Student: One arginine stands out on the face this nanobody is modelled against: a long, positively charged side chain beside greasy neighbours. The target is a TAZ-type domain-containing protein from Agaricomycetes, and the sequences are these.

Target: MCQRMADGTRWLKCMHFQRHMITAIVDCNSRRCTRSLRHPRECRQPTCLQNFGDEIQRDIDKVDEYCFACRAAQARAARDAAASSS

Starting nanobody: DVQLVESGGGLVQPGGSLRLSCAASGRTFSDYAMGWFRQAPGKEREFVVAILWGGNPLDAVSLEGRFTISRDNAKNTVYLQINSLRPEDTAVYYCASLRLSPILYLNAPDQYDYWGQGTLVTVSS

Co-folded model of the target and the binder:
């Protein structure tokens, strides 16, 4: 399968990757992959692969914090706990 | 314009190692993806390894782990290290560069704008 390359931030306290952009594709060079430049333009076979494989991630920034989604989940958990104890 | 000059090719024994250099000249080196390709007689040009500008060598994409790429921005030079050489590695090796584009197929030779003249690597059989 073809793979996309992505640049992003690695949040080191949760190890989550925050994607900023897709920077490149690595071609699998398979005629049976619709994402490959080798795939025939006229091919309509439903058995050809249509999905990308695993993303190749480049950590262009590393931050020693929890990502924004994790911080939001922590805040939500704190609100829920406070509401239960009232 | 960018001009690319490869060097370091030659005759080597199987199992040996070789380091190829690609010296770039021109107004700017900084906004280019850099790659190495090779072409054996009677075969299509084959992707070996590439690195995006500003990329860490550990983030490079390669044909096999025996091929590594590094960049020296002060010298405007990109290097290809070839380890554990085999007779099937015999080819003309080309350095190539690509200006930034929105989406590129990193291992597709047709997407590279600038090419060197090539340097011949021969691995004795």

Tutor: That arginine is the target's R58, and its close neighbour is the target's M5. Alongside runs a strand, I22 to V26, followed by a loop with D27, N29, R35 and L37. Residues are numbered straight along each chain, not by an antibody scheme. Every structure and verdict here is computed: it reports how a prediction model sees the interface, not what a laboratory finds.

Student: Take the starting design as the incumbent. The first candidate carries Y105P and N107H, both in CDR3. Do they improve, impair or maintain binding?

Tutor: They likely impair it, by a wide margin, so the incumbent stays. Y105 packs against the target's I25, D27 and L37, and its side chain hydrogen-bonds to the backbone of R35. N107 packs on V26 and D27, with a side-chain hydrogen bond to D27's backbone. With both mutations, the model no longer places the binder confidently. Proline has neither tyrosine's ring nor its hydroxyl, which may be part of the cost, but the pair can't be separated.

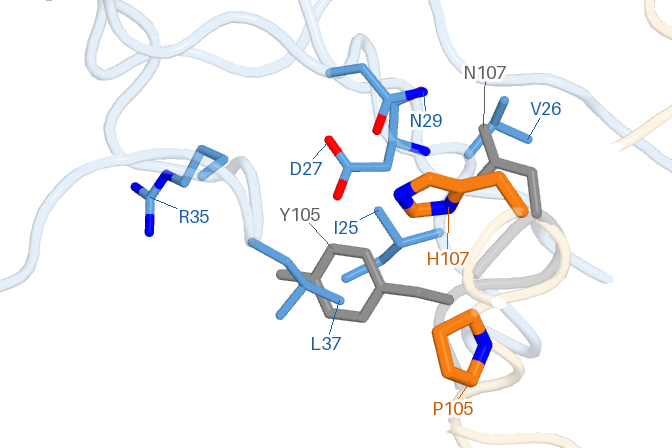
Close-up of Y105P and N107H laid onto the earlier design's pose, with the old side chains gray, the new ones orange, and target residues I25, V26, D27, N29, R35 and L37 blue. Here and below, any dashes link polar atoms that lie close in one sampled model; the text goes by what most predictions agree on, which may be fewer bonds.

Student: Next, L58W in CDR2 with L106I in CDR3. Is this variant predicted to be the better binder?

Tutor: Yes, predicted better, and it becomes the incumbent. L106 pairs backbone to backbone with the target's I25. I106 keeps that pairing and also packs on M5 and V26, a sensible home for a nonpolar side chain. Position 58 has no lasting contact before or after, while L52 loses its packing on R58. The contacts favor L106I, but nothing here isolates it from L58W.

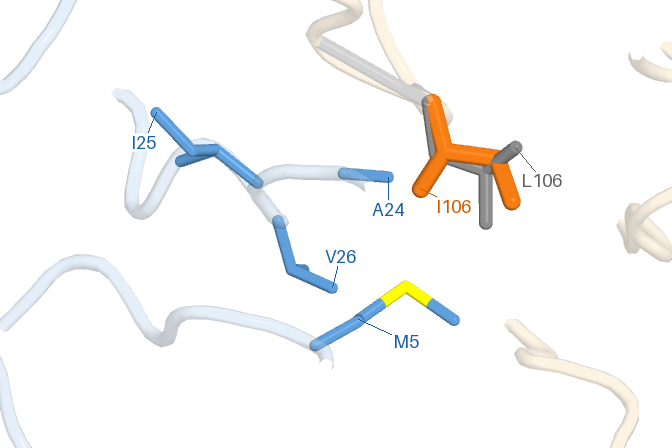
Close-up of L106I, with target residues M5, A24, I25 and V26.

Student: Now D59P in CDR2 and Y105V in CDR3. Is that a stronger or a weaker candidate?

Tutor: Much weaker, by the prediction; the incumbent is unchanged. D59 packs on the target's R58, whereas P59 only grazes Q57. V105 still packs on D27 and L37 but loses I25 and the hydrogen bond to R35's backbone, as expected of a side chain with no hydroxyl. New contacts do form: W58 packs on M5 and R58, and N56's backbone hydrogen-bonds to R58. They evidently don't compensate in the model's view.

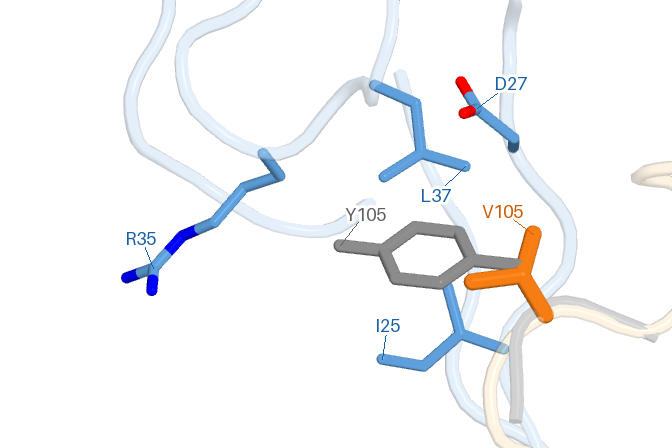
Close-up of Y105V, with target residues I25, D27, R35 and L37.

Student: Does combining L52D in CDR2 with I106L in CDR3 give the target a stronger partner than the incumbent?

Tutor: No, a far weaker one is predicted, and it is set aside. L52 lightly touches the target's M5, T23 and A24, and I106 packs on M5 and V26 while pairing with I25. The model settles on no reliable placement for the double mutant. A negative charge probably sits poorly near nonpolar M5 and A24, though I106L changes at the same time.

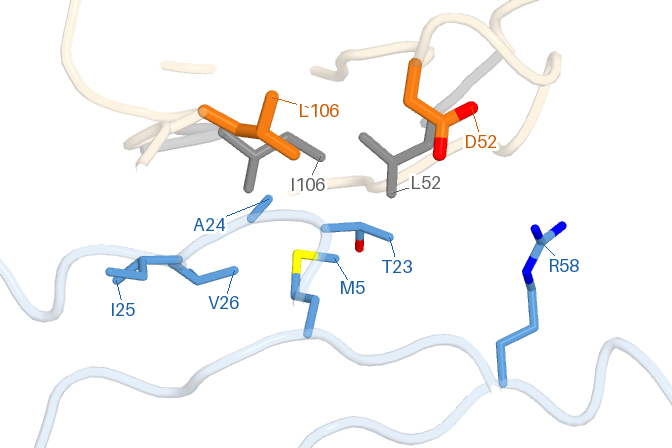
Close-up of L52D and I106L, with target residues M5, T23, A24, I25, V26 and R58.

Student: What about I106M alone: improve, impair or maintain?

Tutor: It likely impairs binding, though not drastically, and the incumbent holds. M106 keeps the backbone pairing with I25 and the packing on M5, but swaps V26 for A24. As the only mutation, it isolates the effect: isoleucine is preferred to methionine here, perhaps because its shape suits V26 better.

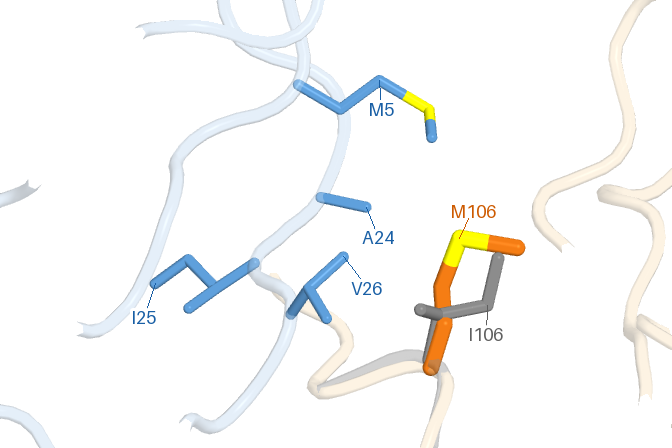
Close-up of I106M, with target residues M5, A24, I25 and V26.

Student: Consider Y32L in CDR1 with Y105M in CDR3. Is that the better binder?

Tutor: No, it is predicted to be far worse, so it isn't carried forward. Y32 packs on the target's T23 and its side chain hydrogen-bonds to T23's backbone; Y105 does a similar job at I25, D27, L37 and R35. The mutant has no trustworthy pose. Both replacements lack a hydroxyl, so both side-chain hydrogen bonds become impossible, but how the damage divides is unknown.

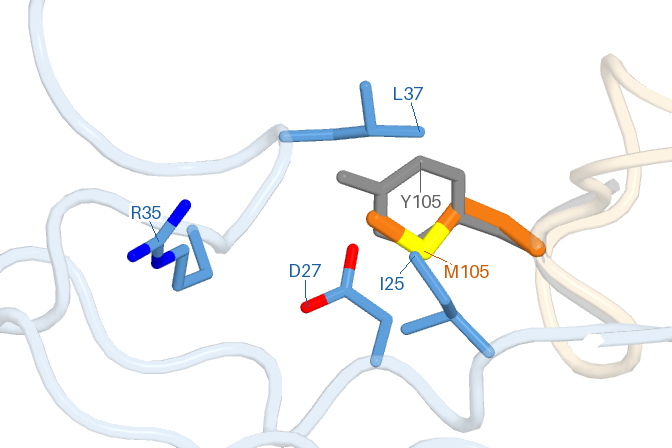
Close-up of Y105M, with target residues I25, D27, R35 and L37.

Student: And D110Q, by itself in CDR3? Stronger or weaker?

Tutor: Stronger, it seems from the prediction, and it becomes the incumbent. D110 has no lasting target contact, and Q110 merely brushes L37, while L104 loses its packing on A24. The mutation stands alone, so it earns the credit, but these contacts don't explain the gain.

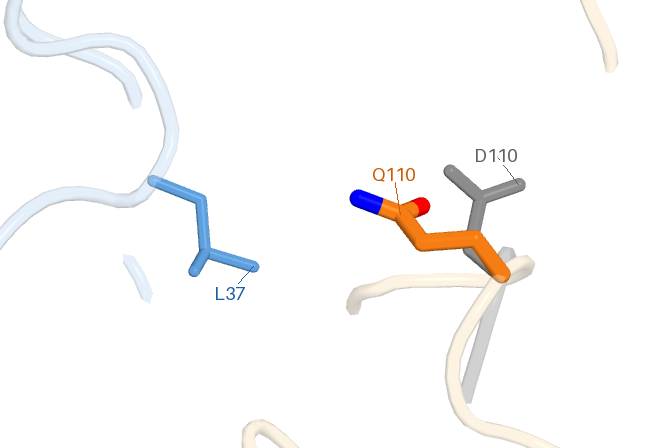
Close-up of D110Q, with target residue L37.

Student: Then G54Q and D59Q, both in CDR2. Do they make a stronger partner?

Tutor: No, a weaker one is predicted, and the incumbent stays. G54 brushes the target's R58; Q54 brushes M21 and T23 instead. D59 packs on R58, but Q59 finds nothing lasting. W58 gains packing on M5 and R58, while L52 loses M5 and V61 loses V26. Glutamine's bulk in place of glycine may shift this loop, though the two mutations come together.

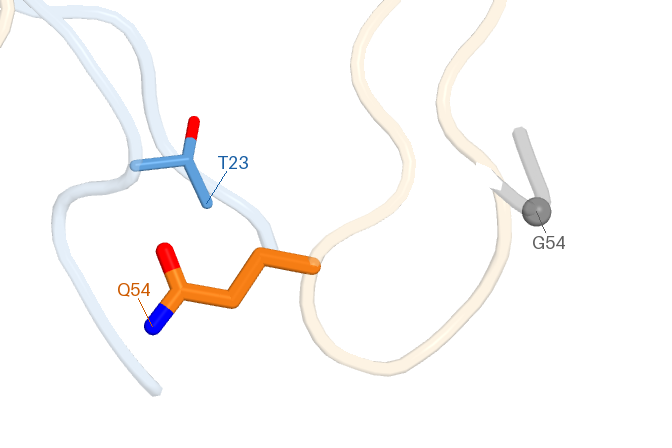
Close-up of G54Q, with the old binder laid onto the new pose and target residue T23 shown.

Student: How do L52W and W53Q, neighbours in CDR2, affect binding?

Tutor: They likely impair it severely, and the incumbent remains. L52 packs on the target's M5 and R58; W52 only skims T23. W53 makes a hydrogen bond to R58 through its backbone, and Q53 has no steady contact. Tryptophan is probably too large for leucine's place, but W53Q could share the blame.

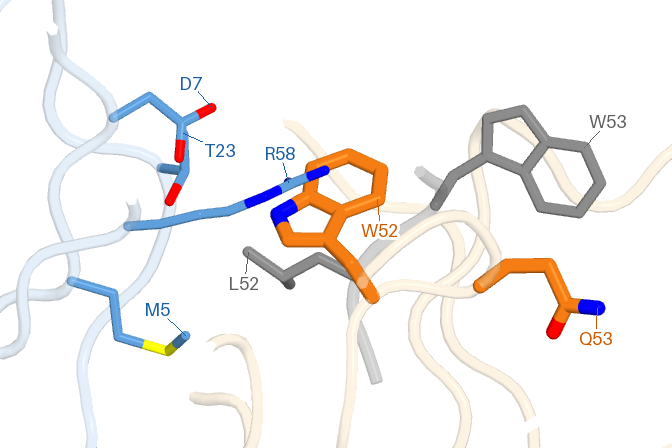
Close-up of L52W and W53Q, with target residues M5, D7, T23 and R58.

Student: A triple candidate: D31I in CDR1, plus S101T and I106L in CDR3. Is it the better binder?

Tutor: No, predicted far worse, and it is dropped. Position 31 touches nothing steadily either way. S101 pairs backbone to backbone with the target's T23, and T101 loses that. L106 keeps M5 and the I25 pairing but gives up V26, and L52 loses M5. Threonine's extra bulk may disturb the pairing, but three mutations share the result.

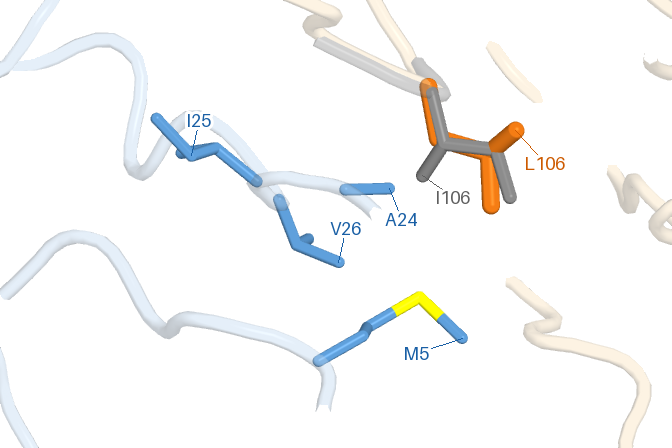
Close-up of I106L, with target residues M5, A24, I25 and V26.

Student: Would Y105M with I106T, adjacent in CDR3, be stronger or weaker?

Tutor: Much weaker, according to the prediction; the incumbent stands. The two tyrosine and isoleucine side chains together cover M5, I25, V26, D27 and L37, and Y105 hydrogen-bonds to R35's backbone. The model finds no dependable pose without them. Methionine brings no ring or hydroxyl, and threonine is more polar than isoleucine, so either could hurt.

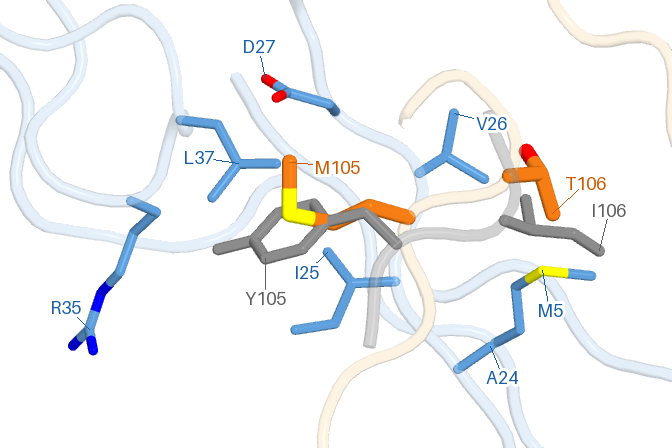
Close-up of Y105M and I106T laid onto the earlier design's pose, with target residues M5, A24, I25, V26, D27, R35 and L37.

Student: Does S101T with I106L, leaving D31 alone, give a stronger partner?

Tutor: No, a far weaker one is expected, and the incumbent is kept. T101 again lacks the backbone pairing with the target's T23. L106 retains its pairing with I25 but loses the packing on both M5 and V26. The large drop therefore doesn't require D31I, although S101T and I106L remain entangled.

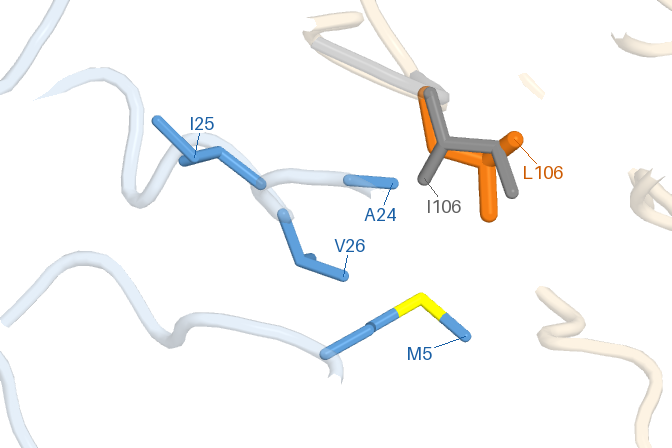
Close-up of I106L in this candidate, with target residues M5, A24, I25 and V26.

Student: Next, D59Q in CDR2 with L98A and I103V in CDR3. Improve, impair or maintain?

Tutor: They likely improve binding, and this candidate becomes the incumbent. Q59 packs on the target's M5 as well as R58, where D59 has R58 alone. Backbone hydrogen bonds to R58 appear from G54 and P57, and P57 also packs on it. Position 98 has no steady contact, and position 103 just grazes I25 throughout. Glutamine's longer, uncharged side chain may suit the mixed M5 and R58 surface, but three mutations arrive together.

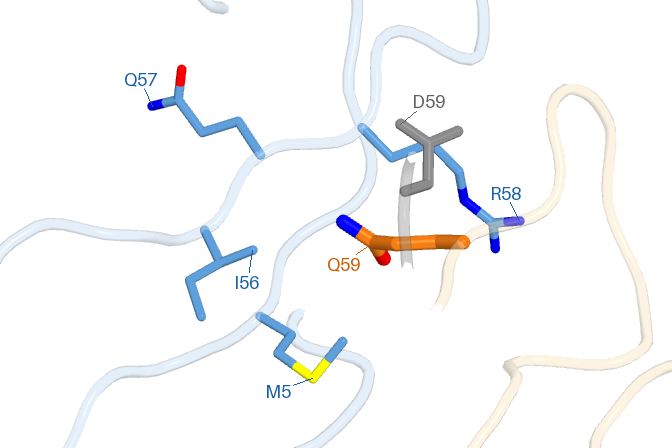
Close-up of D59Q, with target residues M5, I56, Q57 and R58.

Student: Now G55P and Q59D in CDR2, with N107D in CDR3. Better binder or not?

Tutor: Not better: predicted far worse, so the incumbent stays. G55 skims the target's R58, Q59 packs on M5 and R58, and N107 holds V26 and D27. The triple mutant yields no confident placement. D107 would bring a negative charge close to the target's D27, a likely repulsion, but the other two mutations can't be excluded.

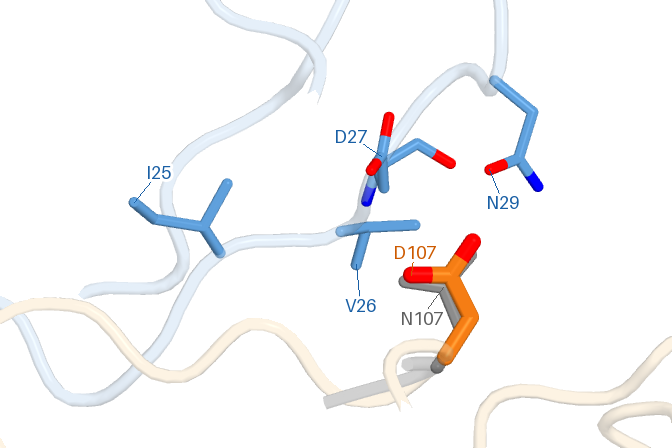
Close-up of N107D laid onto the earlier design's pose, with target residues I25, V26, D27 and N29.

Student: Try Q59D in CDR2 with L104V and Q111I in CDR3. Stronger or weaker?

Tutor: Much weaker, as modelled, and not adopted. D59 gains a salt bridge with the target's R58 but loses M5. The backbone hydrogen bonds from G54 and P57 to R58 vanish, as does P57's packing. V104 keeps its pairing with I25, V103 gains packing there, and I111 loses a faint touch on L37. One opposite-charge contact apparently doesn't offset the rest, though the cause is shared.

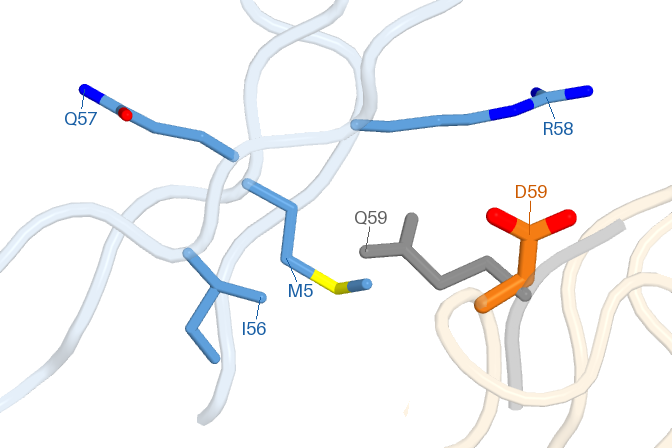
Close-up of Q59D, with target residues M5, I56, Q57 and R58.

Student: And G54Q in CDR2 with Q111N in CDR3: a stronger partner?

Tutor: No, a weaker one is predicted, and the incumbent remains. G54's backbone hydrogen bond to the target's R58 is lost, leaving Q54 a glancing touch, and P57 no longer packs there. N111 loses Q111's slight contact with L37, while L104 gains A24. Glutamine's bulk may again disturb the loop, but Q111N is a confounder.

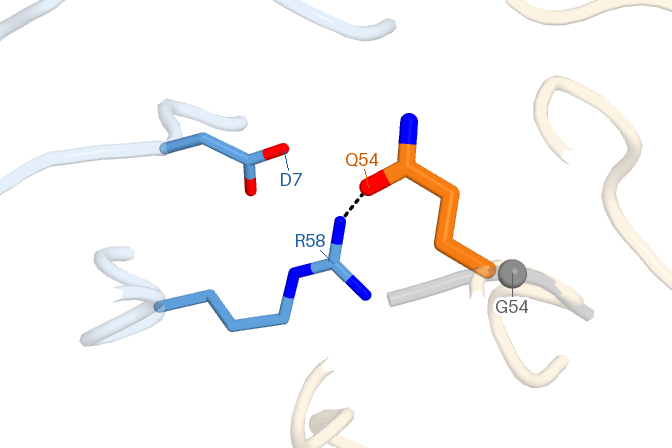
Close-up of G54Q, with target residues D7 and R58.

Student: So which design stands at the end?

Tutor: The one carrying L58W, L106I, D110Q, D59Q, L98A and I103V. It is predicted to be far better than the start, with a confidently modelled interface.

Final nanobody: DVQLVESGGGLVQPGGSLRLSCAASGRTFSDYAMGWFRQAPGKEREFVVAILWGGNPWQAVSLEGRFTISRDNAKNTVYLQINSLRPEDTAVYYCASARLSPVLYINAPQQYDYWGQGTLVTVSS

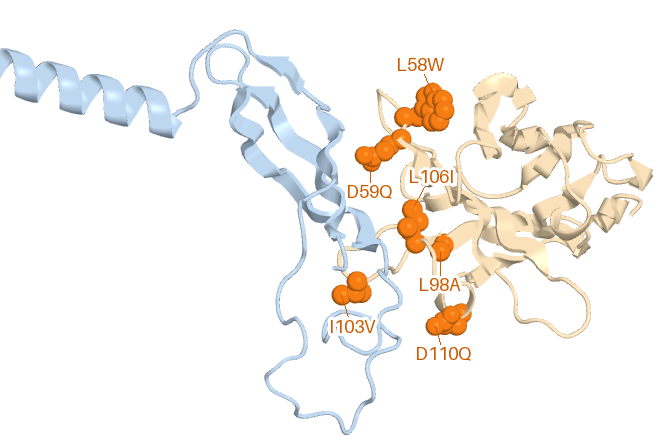
The whole final complex, with the target pale blue, the binder pale orange, and side chains that differ from the start shown as orange spheres.

Student: What does this target want from a binder?

Tutor: The predictions favor a CDR3 that pairs with the target's strand through S101, L104 and I106. Keep Y105: proline, valine and methionine all appear in far weaker candidates, always with another mutation. At 106, favor isoleucine to reach M5 and V26; methionine alone is worse, and leucine and threonine fare badly in combinations. Asparagine suits 107, next to D27, while histidine and aspartate occur only in failing combinations. Threonine at 101 and leucine at 32 carry similar, unseparated warnings.

Around R58 and M5, favor leucine at 52, not aspartate or tryptophan, and a small glycine at 54, since glutamine there accompanies two weaker predictions. At 59, glutamine belongs to the best design yet also to a weaker one, so its value depends on its surroundings; a salt bridge to R58 is no guarantee. D110Q helps on its own, for reasons the contacts don't show. Above all, avoid trading the shared grip on M5, R58 and the strand for one attractive new contact.